# Editing an antibody Fv against MazF

The target is the mRNA interferase MazF from Desulfomicrobium.

Target sequence: MIKRGDIFVMPFPFTDLKNAKVRPVLVLSSLPGNDCIVCMLTTQPSRSQYAVPLSPNDTKNAAVRPGLIRVDRIVTCEDRIFLKKIDELKPDKLQETLDATKTVFD

Starting Fv, numbered sequentially along each chain: VH: QVQLVQSGAEVKKPGASVKVSCKASGYTFTDHDIHWVRQAPGQGLEWMGWIDPLIGRTNYTQMFQGRVTMTRDTSISTAYMEVSRLRSDDTAVYYCARGKFVIWDKEYFDVWGKGTTVTVSS VL: QSALTQPPSASGSPGQSVTISCTGTSSDVRNYNYVSWYQQHPGKAPKLMIYEATKRASGVPDRFSGSKSGNTASLTVSGLQAEDEADYYCSSNPSITTTVFGGGTKLTVL

All structures and outcomes here are computed predictions, untested by experiment.

## 1. Heavy-chain T30Y

Heavy-chain T30Y is predicted to be strongly deleterious. T30 only grazes target K85, and with tyrosine the Fv cannot be placed reliably. The ring may be too bulky, but so slight a contact does not explain the loss. The starting design remains the reference.

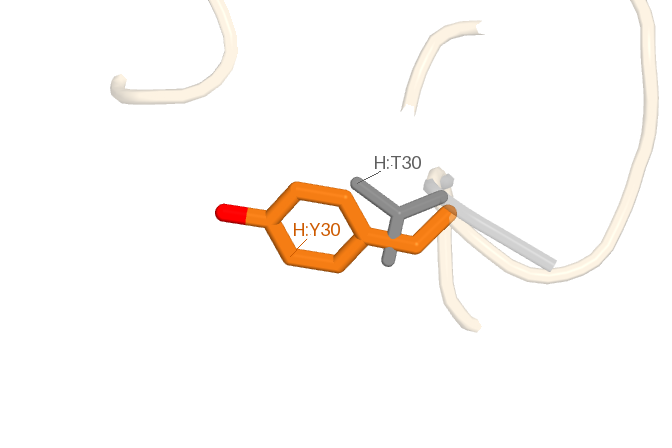
Heavy-chain T30Y overlaid on the earlier pose, with the old side chain gray, the new one orange and no target residue (blue in other close-ups) near enough to draw. The close-ups each come from a single predicted structure, whose polar contacts are dashed; the text goes by what most predictions agree on, which may be fewer bonds.

## 2. Heavy-chain R57V and W104F

Together, heavy-chain R57V and W104F rank far lower and are dropped. In the reference, R57 hydrogen-bonds to the backbone of target R80 and F82, while W104 lies against target V9, V22, P24 and I86. Valine cannot make those bonds and phenylalanine offers less surface, but the variant has no dependable pose, and this step cannot apportion the loss.

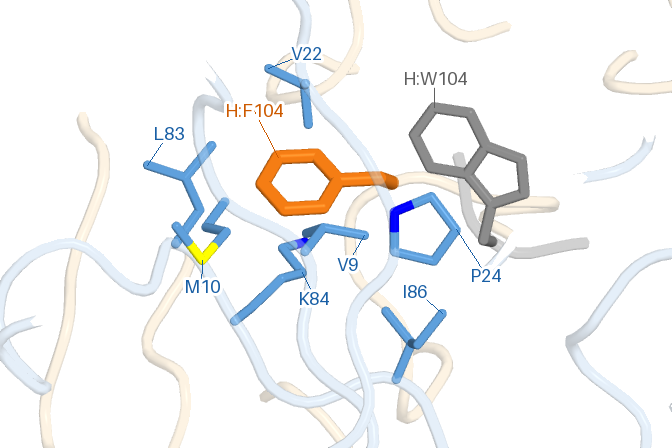
Heavy-chain W104F overlaid on the earlier pose, near target V9, V22, P24 and I86.

## 3. Heavy-chain I103N

Heavy-chain I103N is predicted to improve binding. In CDR-H3, isoleucine simply rests against target R65. Asparagine keeps that contact, hydrogen-bonds to R65 and gains a backbone-to-backbone bond with target A63, suggesting that a polar group suits this spot. Neighbouring heavy-chain W104 trades target V9 and V22 for T43. This design becomes the reference.

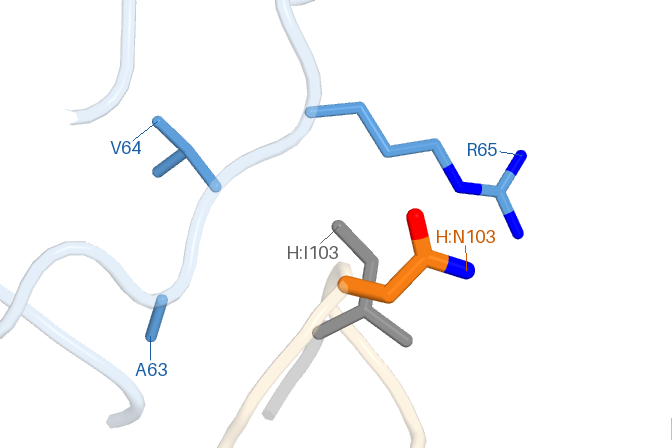
Heavy-chain I103N beside target A63, V64 and R65.

## 4. Light-chain I96E

With light-chain I96E, the modelled interaction gets much weaker. I96, in CDR-L3, touches target V9 and K84, whereas the variant's placement is uncertain. Glutamate could in principle pair with the lysine, but burying a charge beside valine probably costs more. Isoleucine stays.

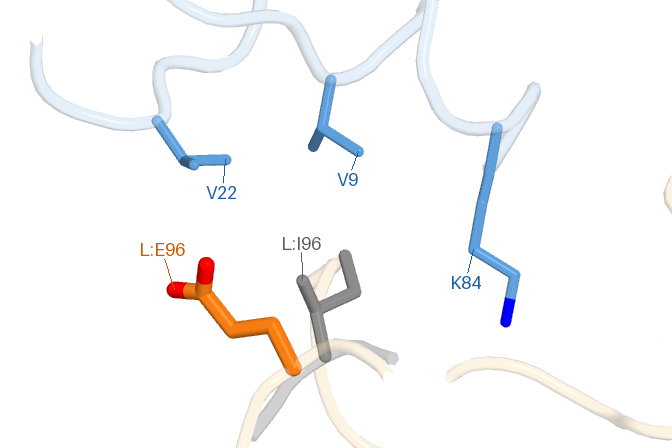
Light-chain I96E overlaid on the earlier pose, near target V9, V22 and K84.

## 5. Heavy-chain K106Y

Heavy-chain K106Y is predicted to be neutral. Neither side chain at this CDR-H3 position touches the target consistently, which may be why exchanging a charge for a ring matters little. The reference is unchanged.

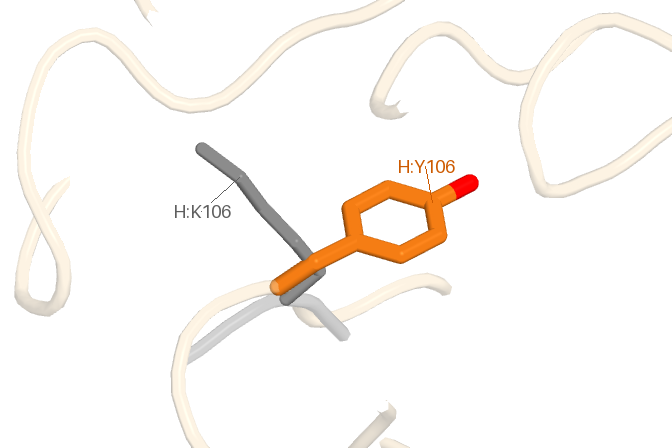
Heavy-chain K106Y, with no target residue near enough to draw.

## 6. Heavy-chain R57M

Heavy-chain R57M is expected to reduce affinity sharply. In CDR-H2, arginine leans on target L83 and hydrogen-bonds to the backbone of target R80 and F82. Methionine is also long, but its side chain cannot donate hydrogen bonds, a likely reason that no trustworthy pose emerges. R57 is retained.

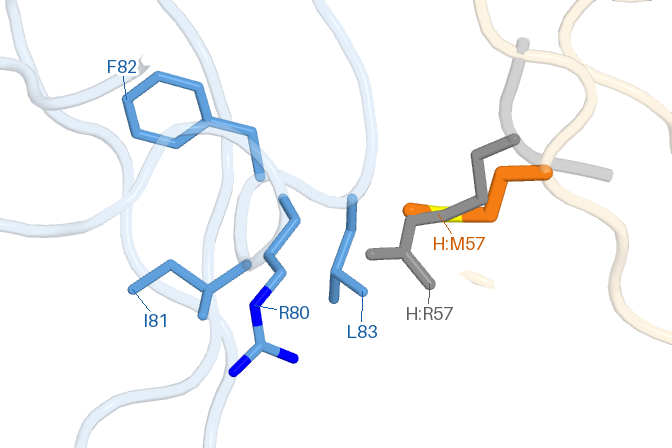
Heavy-chain R57M beside target R80, I81, F82 and L83.

## 7. Heavy-chain R57D

Heavy-chain R57D ranks far lower and is discarded, again without a reliable pose. Aspartate is short and negative, a poor partner for the backbone carbonyls that arginine reaches. Losses with both nonpolar and acidic replacements suggest that this site needs a long hydrogen-bond donor.

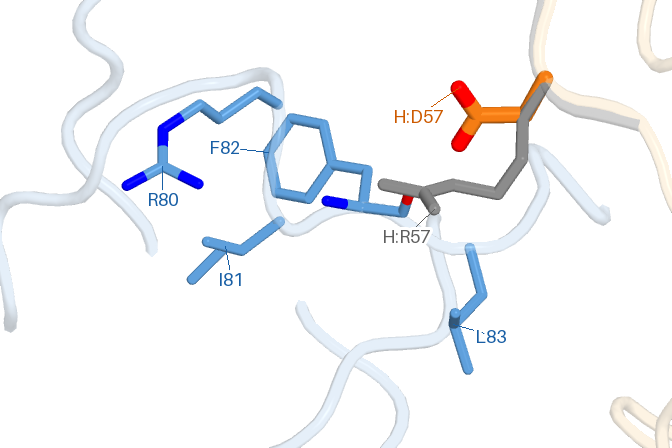
Heavy-chain R57D overlaid on the earlier pose, near target R80, I81, F82 and L83.

## 8. Heavy-chain D31I

Heavy-chain D31I is predicted to impair binding. D31, in CDR-H1, forms salt bridges with target K60 and K85, although it also sits near the negative target E88. Isoleucine merely brushes target N61, K85 and E88. The bridges apparently outweigh any repulsion, and D31 stays.

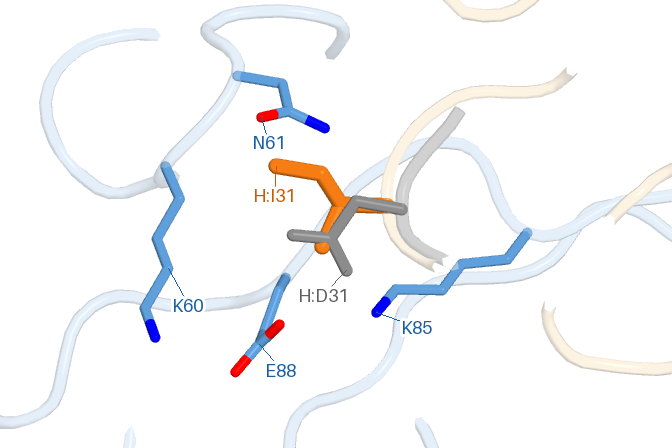
Heavy-chain D31I among target K60, N61, K85 and E88.

## 9. Heavy-chain D31F

Heavy-chain F31 in place of D31 is predicted to be strongly deleterious. Like isoleucine, phenylalanine cannot pair with the two target lysines, and its bulk may fit this charged patch even less well. The pose is too uncertain to confirm that, and the reference stands.

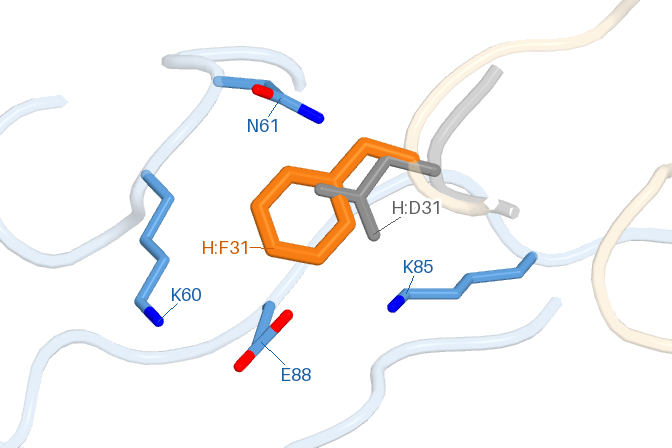
Heavy-chain D31F among target K60, N61, K85 and E88.

## 10. Heavy-chain F101W

Heavy-chain F101W makes the modelled interaction much weaker and is not kept. Both rings at this CDR-H3 position lie against target K84 and I86, so the contacts do not explain the loss. The larger indole may crowd the site.

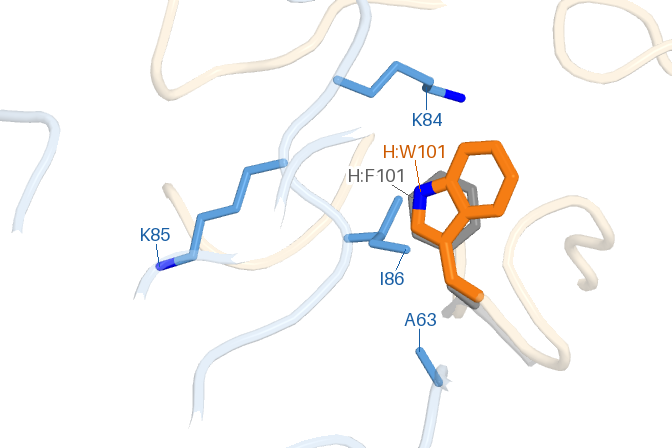
Heavy-chain F101W beside target A63, K84, K85 and I86.

## 11. Heavy-chain L54M and I55L

Heavy-chain L54M and I55L together are expected to enhance affinity. In CDR-H2, position 54 keeps target M1, F8 and K85, while position 55 keeps target F8 and F82 and adds K84. Both lose target I2. Elsewhere, heavy-chain T28 gains a hydrogen bond to target K60, and light-chain I96 gains a backbone hydrogen bond to target K84.

The reshaped hydrophobic pair may seat the Fv better, though neither edit can be credited alone. Both enter the reference.

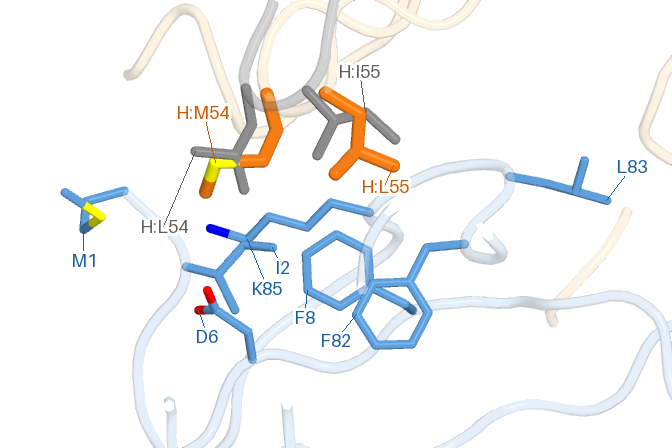
Heavy-chain L54M and I55L near target M1, I2, F8, F82 and K85.

## 12. Heavy-chain F101T

Heavy-chain F101T ranks about level with the reference and is not adopted. Threonine keeps target I86 and exchanges target K84 for A63. Heavy-chain D33 and W50 and light-chain I96 also lose contacts with K84, while heavy-chain H32 and M54 pick up target N61 and I2, respectively. These shifts may cancel out. The position seems to tolerate shrinking better than enlargement.

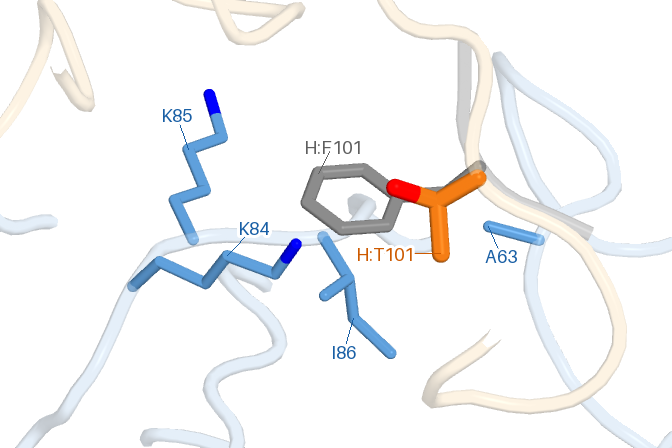
Heavy-chain F101T beside target A63, K84, K85 and I86.

## 13. Heavy-chain V102I

Heavy-chain V102I is predicted to be neutral. Either CDR-H3 residue only skims target A63, so the extra carbon probably finds little to touch. Heavy-chain M54 gains contact with target I2 without evident benefit, and V102 stays.

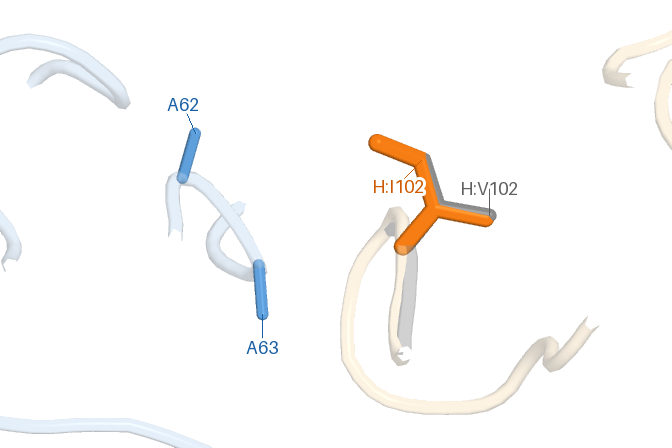
Heavy-chain V102I beside target A62 and A63.

## 14. Heavy-chain W104M

Heavy-chain W104M leaves predicted binding about the same. Methionine keeps contact with target P24 and R65 and the backbone bond to target A63, but gives up target T42, T43 and V64. The retained contacts may be the ones that matter. The reference keeps tryptophan.

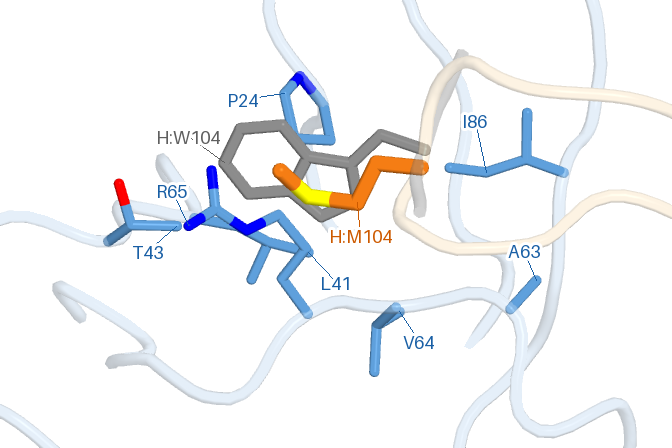
Heavy-chain W104M near target P24, T43, A63, V64 and R65.

## 15. Heavy-chain D33T

Heavy-chain D33T is predicted to be beneficial. In CDR-H1, aspartate both rests against target K84 and forms a salt bridge with it, whereas threonine keeps only the packing. The contacts alone do not explain the gain. Since heavy-chain E107 also pairs with K84, a second carboxylate may not repay the cost of shedding its water. The edit joins the reference.

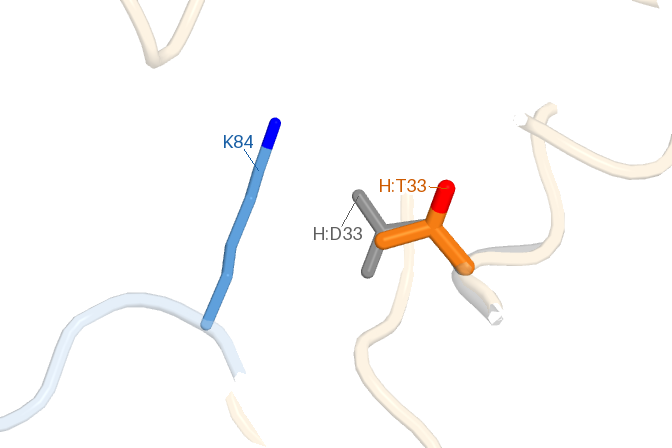
Heavy-chain D33T beside target K84.

## The resulting design and what MazF wants

The best design carries heavy-chain D33T, L54M, I55L and I103N. It ranks far higher than the start, and its interface is predicted with confidence.

Final Fv: VH: QVQLVQSGAEVKKPGASVKVSCKASGYTFTDHTIHWVRQAPGQGLEWMGWIDPMLGRTNYTQMFQGRVTMTRDTSISTAYMEVSRLRSDDTAVYYCARGKFVNWDKEYFDVWGKGTTVTVSS VL: QSALTQPPSASGSPGQSVTISCTGTSSDVRNYNYVSWYQQHPGKAPKLMIYEATKRASGVPDRFSGSKSGNTASLTVSGLQAEDEADYYCSSNPSITTTVFGGGTKLTVL

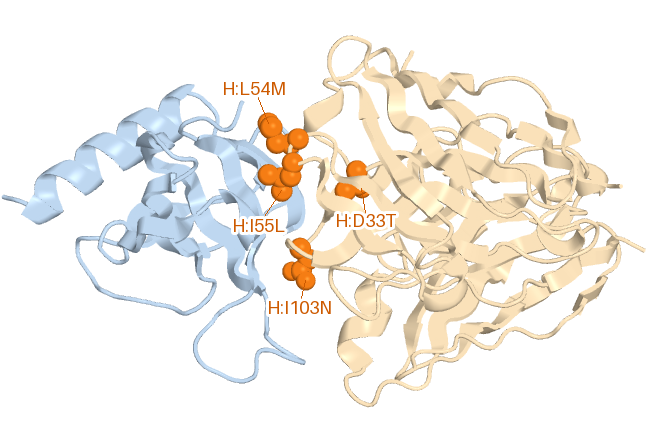
The final complex, with the target pale blue, the Fv pale orange and side chains that differ from the start as orange spheres.

The predictions favor well-placed polar groups on the heavy chain: an acid at 31 for target K60 and K85, arginine at 57 for the backbone of target R80 and F82, and asparagine at 103 beside target A63 and R65. Around target K84, they prefer threonine to aspartate at heavy-chain 33. Heavy-chain W50, D52 and E107 also contact that lysine, but are untested.

They also favor hydrophobic packing, with heavy-chain M54 and L55 together over target F8, light-chain I96 against target V9, and tryptophan or methionine at heavy-chain 104 against target P24 and R65. The edits tried at heavy-chain 102 and 106, which make little or no contact, bring no gain.

The predictions argue against hydrophobic replacements for heavy-chain D31, removing heavy-chain R57, putting an acid at light-chain 96, and enlarging heavy-chain 30 to tyrosine or 101 to tryptophan.